Engineer: The surface this nanobody covers is a patch of helices and an adjoining loop on a bacterial DUF86 domain-containing protein, with aromatic and aliphatic side chains among charged ones.

The target, possibly one domain of the full protein, is: MTNPSPLPRLTDIVEAIERIYKALGNISTFDDFKTDWQLQWIVERGVEIVSEASRHLSVELKERHPDIPWPKVAGIGNIIRHDYENVSLPIMWRLLEEYLPALEKVCRHELEVEIARRKTQQ

The starting nanobody is: QVQLQESGGGLEQAGDSLRLSCAASGLNVLFNDMGWFRQAPGKEREFVAYIQGGSGSTYYTNSVKGRFTISRDNAKNTVYLQMNSLKPEDTAVYYCARGRRRGGIVDPEGYDYWGQGTQVTVSS

Modelled complex:
């Protein structure tokens, strides 16, 4: 019995982050984000996808990247749902500026590693 | 409204260094794919350097690898091109651009907003 490949989950994370930043293409400040409820919904959904996919990543993968706050990533969907708008928006903005960039870099790297591993096993 | 404004161009001697800046408004440089292109007289605009929105992964055309570095400063909402070991072949108008989608990193058609350009001239 082999462990499930991280490929689908890593792909989900990378694709969701790409879509989030594309939606933010013409947004420069927190005030812009704060006044756009449609964009907030897009970001919330994308962050929920990232959070859920991250829970299916192996401990071994996560231990290779200790600079990523994996428990916070895994729990962010619950924080958003249970916090009122005034609290969750600054948290989401901080996630966009500080945490998602590093998470995307890590996940793209691990995706490349997994693709290479699969080719050597054929 | 998205605007990109390049600065820092000038006349340099071969072997010198120069840093170009691209100040952005109407977008956040952290969230967007950004690139530098250059155009010499009588030639087509050519790709120089790219930085990916979010991750910050970079890519360079072969002729500038090891000499040029693209970077960004999120607090200033600015993208930079550090150009070291300048050669006369680097003489061109340098343009900053925002990528419209992932993929097509080297293709100018993959970019939807452009700055006005800044002239870099390198004498021997």
């Amino acid at each position: 019995m082999t462990n499930p490949s991280p490929l689908p989950r890593l792909t989900d994370i990378v694709e969701a982050i790409e879509r989030i930043y594309k939606a933010l293409g013409n947004i420069s400040t927190f005030d812009d984000f704060k006044t756009d409820w449609q964009l907030q919904w897009i970001v919330e959904r994308g962050v929920e996808i990232v959070s859920e996919a991250s829970r299916h990543l192996s401990v071994e993968l996560k231990e290779r990247h200790p600079d990523i706050p994996w428990p916070k990533v895994a729990g962010i969907g619950n924080i958003i749902r249970h916090d009122y708008e005034n609290v969750s928006l600054p948290i989401m903005w901080r996630l966009l500026e500080e945490y998602l960039p590093a998470l995307e870099k890590v996940c793209r790297h691990e995706l490349e590693v997994e693709i290479a591993r699969r080719k050597t096993q054929q | 409204q998205v605007q990109l404004q390049e600065s820092g161009g000038g006349l340099e001697q071969a072997g010198d260094s120069l840093r170009l800046s691209c100040a952005a408004s109407g977008l956040n440089v952290l969230f967007n794919d950004m690139g530098w292109f250059r155009q010499a007289p009588g030639k087509e605009r050519e790709f120089v350097a790219y930085i990916q929105g979010g991750s910050g992964s970079t890519y360079y055309t072969n002729s500038v690898k090891g000499r040029f570095t693209i970077s960004r400063d999120n607090a200033k909402n600015t993208v930079y091109l550090q150009m070291n070991s300048l050669k006369p072949e680097d003489t061109a108008v340098y343009y900053c651009a925002r990528g419209r989608r992932r993929g097509g990193i080297v293709d100018p058609e993959g970019y939807d907003y452009w700055g006005q350009g800044t002239q870099v001239t390198v004498s021997s």

Analyst: Every structure and outcome here comes from computation, and no affinity is measured. Numbering runs sequentially along each chain, without an antibody scheme. Each candidate is compared with the working design, the best so far.

Engineer: Take Q52->W/G54->V, in the binder's CDR2. Q52 hydrogen-bonds to target R108, and G54 just grazes target Y21, P101 and E104. What happens?

Analyst: The modelled interaction gets far weaker, and no reliable pose emerges. Tryptophan lacks glutamine's hydrogen-bond acceptor, and valine adds bulk close to the target. Either mutation could be responsible.

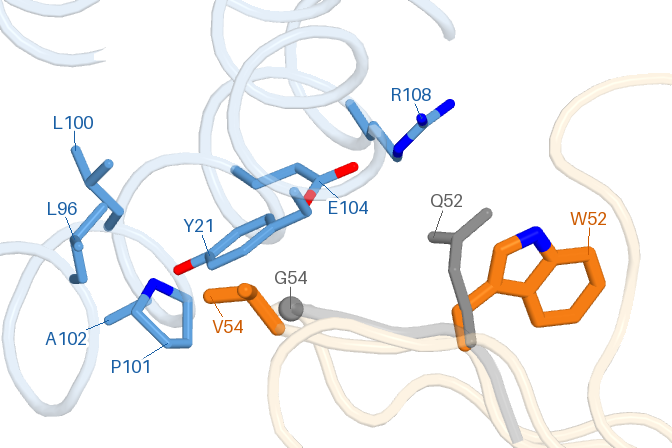
Q52->W/G54->V laid onto the earlier pose near target Y21, P101, E104 and R108, with old side chains gray, new ones orange and target residues blue. Each close-up shows one of several predicted models, with close polar atoms joined by dashes; the text counts only contacts that most of the models share.

Engineer: What about R98->Y in CDR3? The arginine hydrogen-bonds to the target loop, at N26 and the backbone of G25.

Analyst: That is predicted to impair binding severely, leaving the placement uncertain. Arginine offers several hydrogen-bond donors on a long, flexible arm, which a rigid ring with one hydroxyl probably cannot replace.

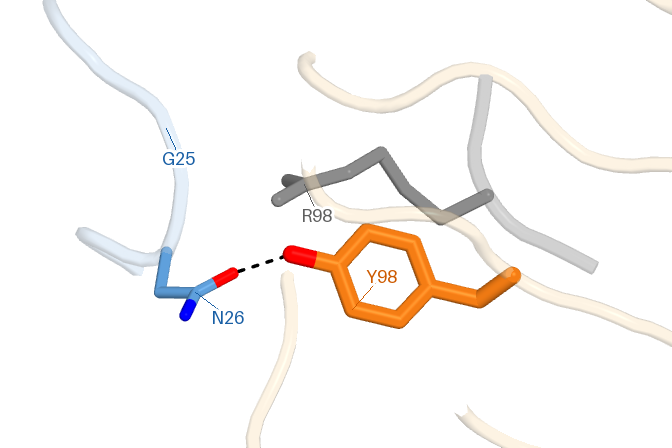
R98->Y beside target G25 and N26.

Engineer: In CDR1, the binder's L27 only brushes target G25, I27 and S28. How does L27->P fare?

Analyst: The modelled interface deteriorates sharply, with no dependable pose. Such light contacts don't explain the loss. Proline restricts the backbone and removes its amide hydrogen, so it may distort CDR1.

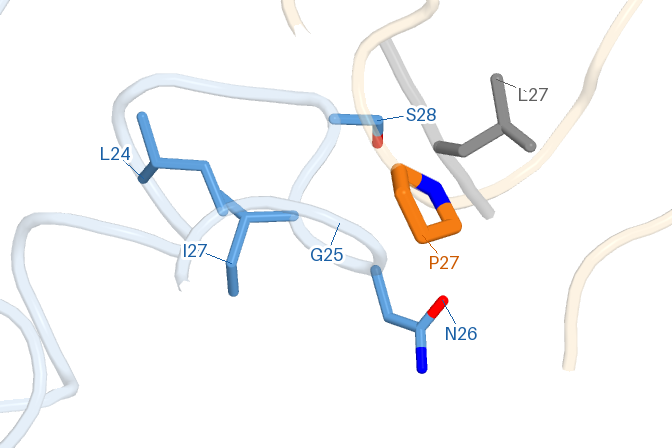
L27->P laid onto the earlier pose, by target residues L24 through S28.

Engineer: And L30->I/F31->G? The binder's L30 rests against target E97 and P101, while F31 sits among target Y21, L24, W93 and L96.

Analyst: This candidate is predicted to bind far more weakly and has no trustworthy pose. Glycine would leave a hydrophobic pocket empty, a plausible cause, although isoleucine's different branching could also contribute.

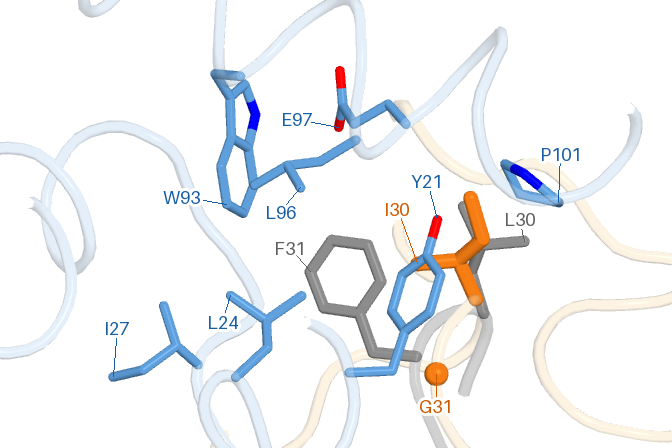
L30->I/F31->G with target Y21, L24, W93, L96, E97 and P101.

Engineer: Suppose F31->W is the only mutation, in that same pocket of Y21, L24, W93 and L96.

Analyst: It is computed to be unfavorable, and again the nanobody cannot be placed with confidence. Tryptophan is still aromatic, but it is larger and carries a polar NH. The pocket may be fitted too closely around phenylalanine to accept it.

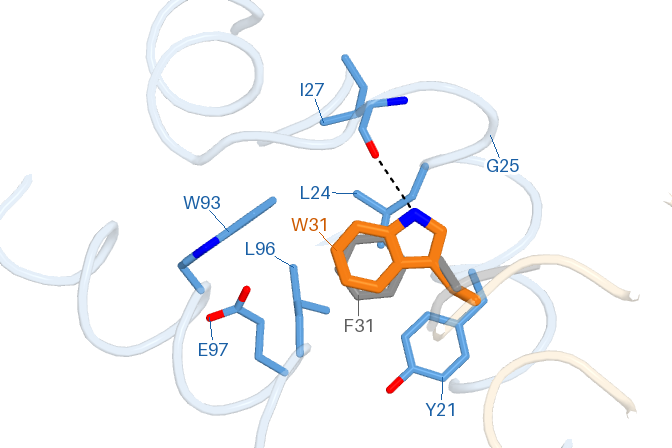
F31->W among target Y21, L24, W93 and L96.

Engineer: What does G54->P do, where the binder's glycine lies lightly against target Y21, P101 and E104?

Analyst: It makes the modelled interaction much weaker, with no settled pose. Both this candidate and the one containing valine here fare badly, which suggests that the turn needs glycine's small size or its backbone freedom.

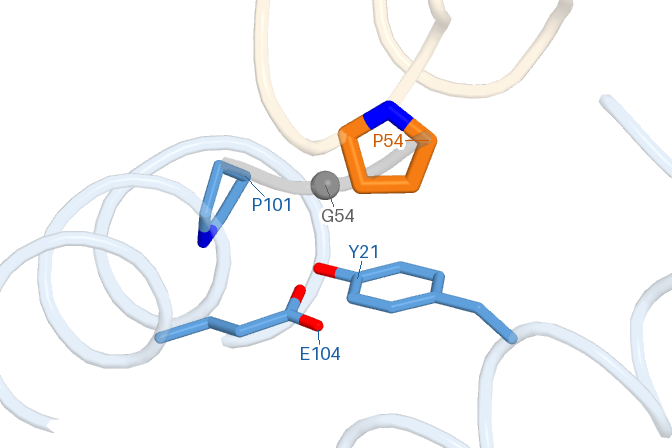
G54->P near target Y21, P101 and E104.

Engineer: Consider N28->K in CDR1. The asparagine makes only glancing contact with target I27, S28 and E97.

Analyst: The modelled interface improves, and the working design takes on K28. The lysine packs against target S28, W93 and E97 and forms a salt bridge with E97. Its length probably lets the hydrocarbon stem lie along the surface while the positive tip reaches the carboxylate.

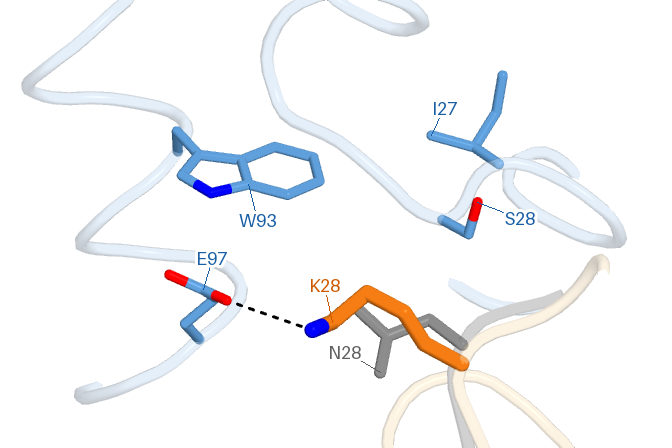
N28->K with target I27, S28, W93 and E97.

Engineer: How about G53->A/S57->G in CDR2? G53 is marginally in touch with target E104, and S57 with target R108.

Analyst: The pair is predicted to improve binding, so both mutations join K28 in the working design. A53 now packs against target Y21, while G57 has no lasting target contact. A methyl group meeting an aromatic ring is a reasonable explanation, but neither mutation appears alone, so the credit cannot be assigned.

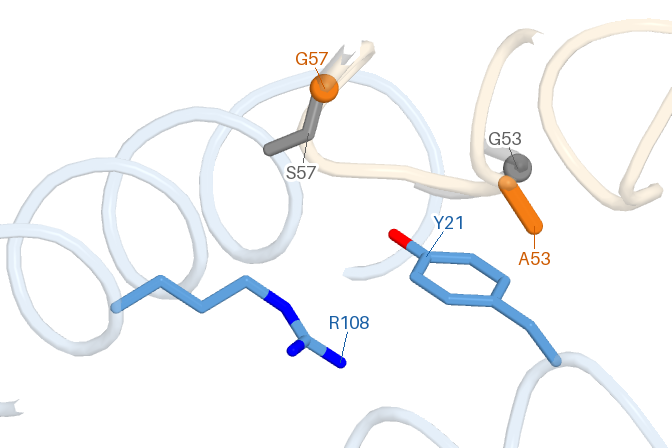
G53->A/S57->G with target Y21 and R108.

Engineer: On this updated design, what comes of R98->Y? The arginine still bonds to target N26 and the G25 backbone.

Analyst: The candidate is predicted to bind more weakly. Tyrosine keeps a hydrogen bond to N26 but loses the one to G25. Target K22 also loses interactions present in the working design: a salt bridge with the binder's D33 and a backbone hydrogen bond with its R101. Arginine may therefore help seat the neighboring residues too.

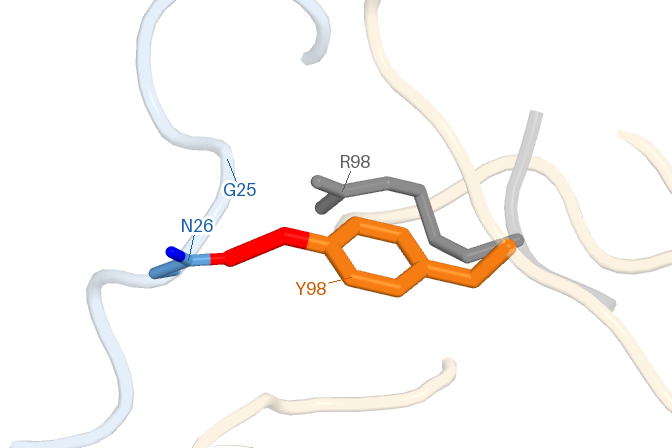
R98->Y in the updated design, beside target G25 and N26.

Engineer: The binder's G26, in CDR1, skims target N26 and S28. What is the effect of G26->T?

Analyst: Predicted binding is essentially unchanged, and the working design keeps glycine. Threonine skims the same residues. This edge of the interface seems to have room for a small side chain without offering it a useful partner.

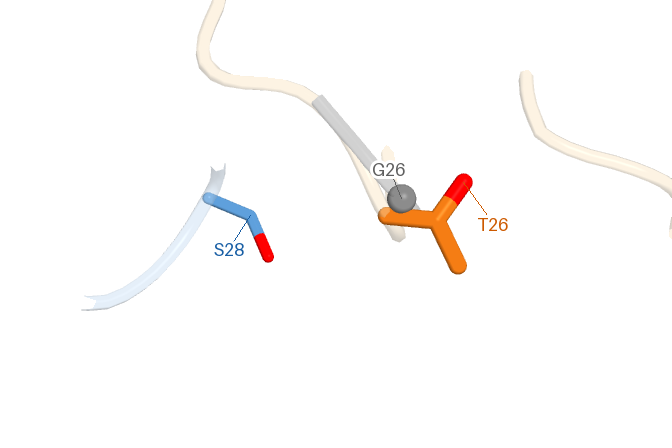
G26->T near target S28.

Engineer: And S55->L in CDR2? The serine lies against target E104 and K105, with a backbone hydrogen bond to E104.

Analyst: That is computed to be strongly unfavorable, and no credible pose remains. Leucine could in principle keep a backbone bond, but its bulky, nonpolar side chain probably fits poorly among these charged residues and may push the loop away.

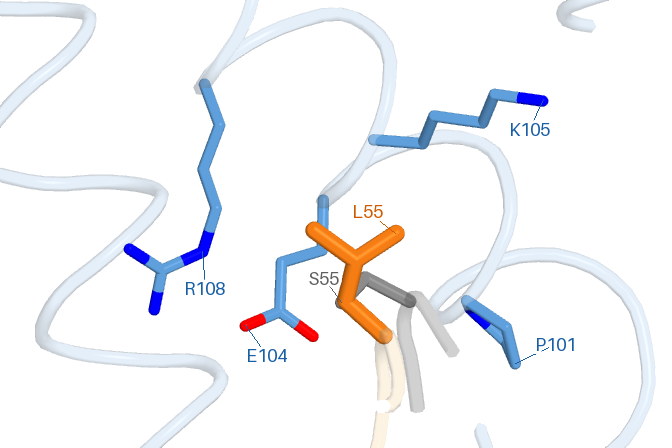
S55->L with target P101, E104, K105 and R108.

Engineer: What about R101->P in the binder's CDR3? R101 packs against target K22 and makes a backbone hydrogen bond with it.

Analyst: The modelled interaction holds about level, and R101 stays. Proline loses the hydrogen bond and only grazes K22. The contacts don't explain why that costs so little, though they suggest this link is dispensable.

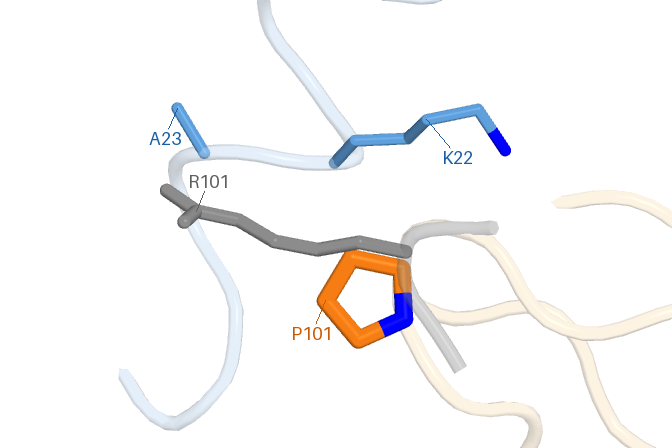
The binder's R101->P beside target K22 and A23.

Engineer: In the working design, the binder's L30 rests on target E97. How does L30->W turn out?

Analyst: It is predicted to impair binding greatly, with the pose left unresolved. Position 30 adjoins F31 and lies close to a target helix, where an indole ring may simply not fit.

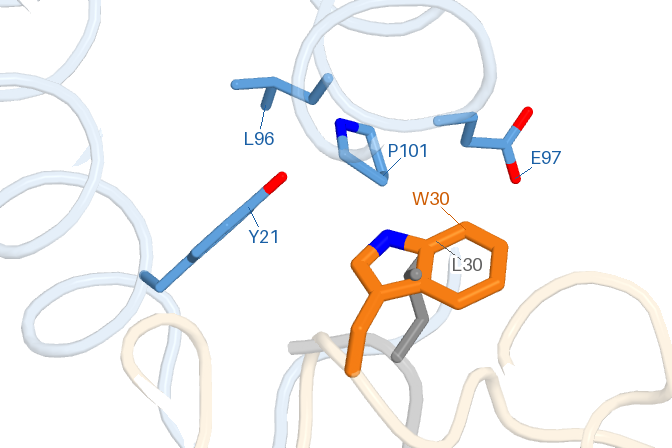
L30->W with target Y21, L96, E97 and P101.

Engineer: What if R98->E replaces the arginine that bonds to target G25 and N26?

Analyst: The modelled interface deteriorates. Glutamate holds no steady contact with the target. The binder's L27 gains packing on target N26, and its R101 a hydrogen bond to that residue. However, K28 loses target W93, D33 loses its salt bridge to target K22, and S55 loses target K105. Like tyrosine, glutamate probably cannot reproduce arginine's reach and hydrogen-bond donation, and the interface shifts.

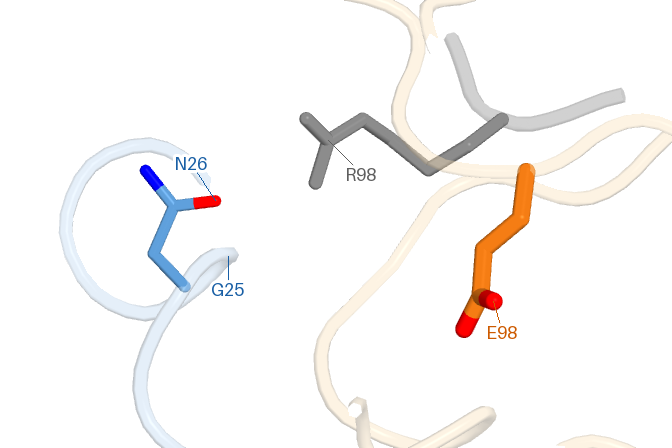
R98->E beside target G25 and N26.

Engineer: Take G26->A/D33->R, both in CDR1. G26 lightly touches target N26 and S28, and D33 forms the salt bridge with target K22.

Analyst: Together they make the modelled interaction far weaker. A26 just brushes S28, and R33 finds no stable partner. S55 also loses its packing on target K105, and R101 its backbone bond to target K22. Since threonine is tolerated at position 26, the likelier cause is the positive charge now near K22, although D33->R is never seen alone.

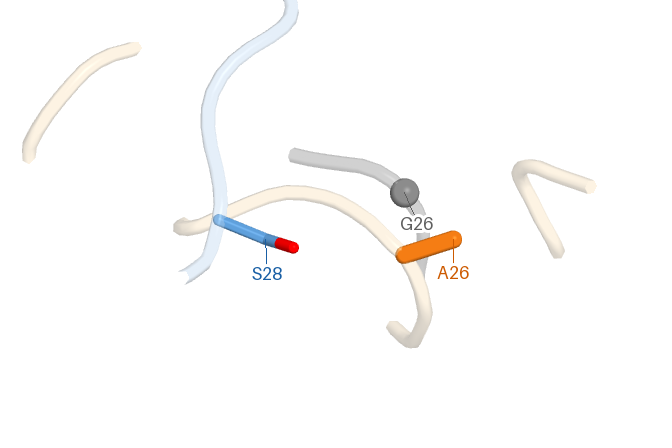
The G26->A mutation of this candidate, near target S28.

Engineer: How does F31->L do, in the pocket formed by target Y21, L24, W93 and L96?

Analyst: Predicted binding is much weaker, and there is no convincing pose. Leucine is hydrophobic but lacks a flat ring to set against Y21 and W93. Taken with the tryptophan result, this suggests the pocket selects for phenylalanine's particular size and shape.

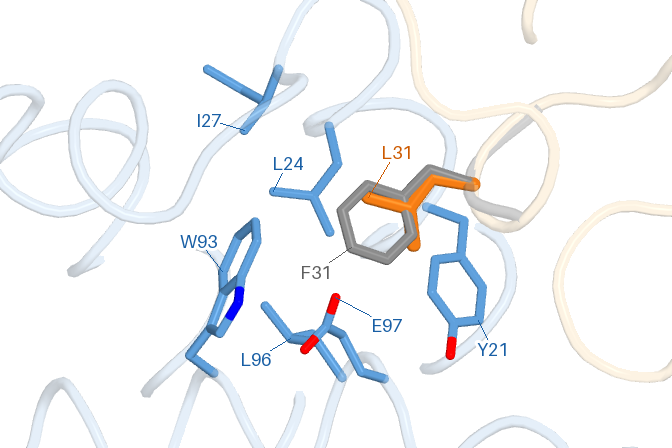
F31->L laid onto the earlier pose, among target Y21, L24, W93 and L96.

Engineer: And L30->K, where the leucine packs against target E97?

Analyst: The mutation is computed to be highly unfavorable, with no reliable placement. A nearby glutamate does not guarantee a useful salt bridge, and the binder's K28 already pairs with E97. As with tryptophan, the likely problem is losing the fit of a medium-sized nonpolar side chain.

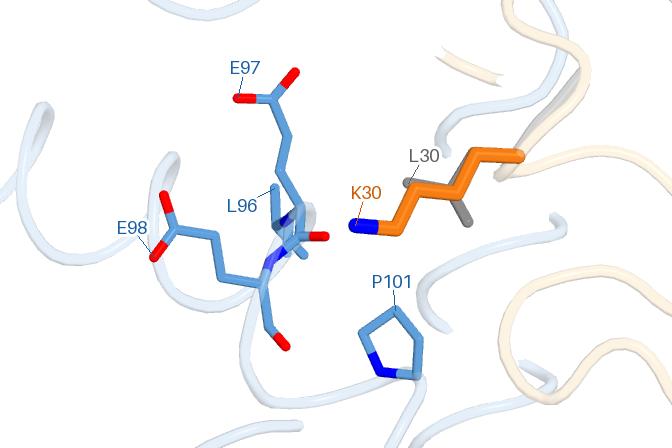
L30->K laid onto the earlier pose, near target L96, E97, E98 and P101.

Engineer: Which design comes out best overall?

Analyst: The one carrying N28->K/G53->A/S57->G. It is predicted to bind far more tightly than the starting nanobody, though its modelled interface is only moderately confident.

Its sequence is: QVQLQESGGGLEQAGDSLRLSCAASGLKVLFNDMGWFRQAPGKEREFVAYIQAGSGGTYYTNSVKGRFTISRDNAKNTVYLQMNSLKPEDTAVYYCARGRRRGGIVDPEGYDYWGQGTQVTVSS

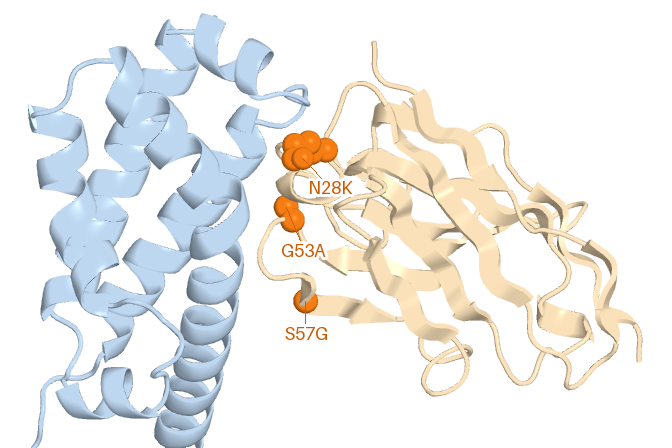
The whole final complex, with the target pale blue, the binder pale orange and the side chains that differ from the start as orange spheres.

Engineer: So what does this target want from a binder?

Analyst: The predictions favor a closely fitted hydrophobic center with polar partners around it. In CDR1, that means F31 in the pocket of target Y21, L24, W93 and L96, with L30 beside it. Charges complement the target: K28 meets its E97, and D33 its K22. In CDR3, R98 supplies hydrogen bonds to target G25 and N26. The binder's N32 also bonds to G25, though no candidate probes it.

In CDR2, the predictions favor small residues, with A53 against target Y21, glycine at 54 and serine at 55 by target E104, while Q52 reaches target R108. The support for A53, G57, Q52 and D33 comes from paired mutations, so their individual roles are less certain.

The binder's positions 26 and 101 appear to tolerate some change without gain. The predictions argue against resizing F31, putting bulk or charge at 30, crowding the CDR2 turn, placing proline at 27 or 54, replacing R98, and probably reversing the charge that faces target K22.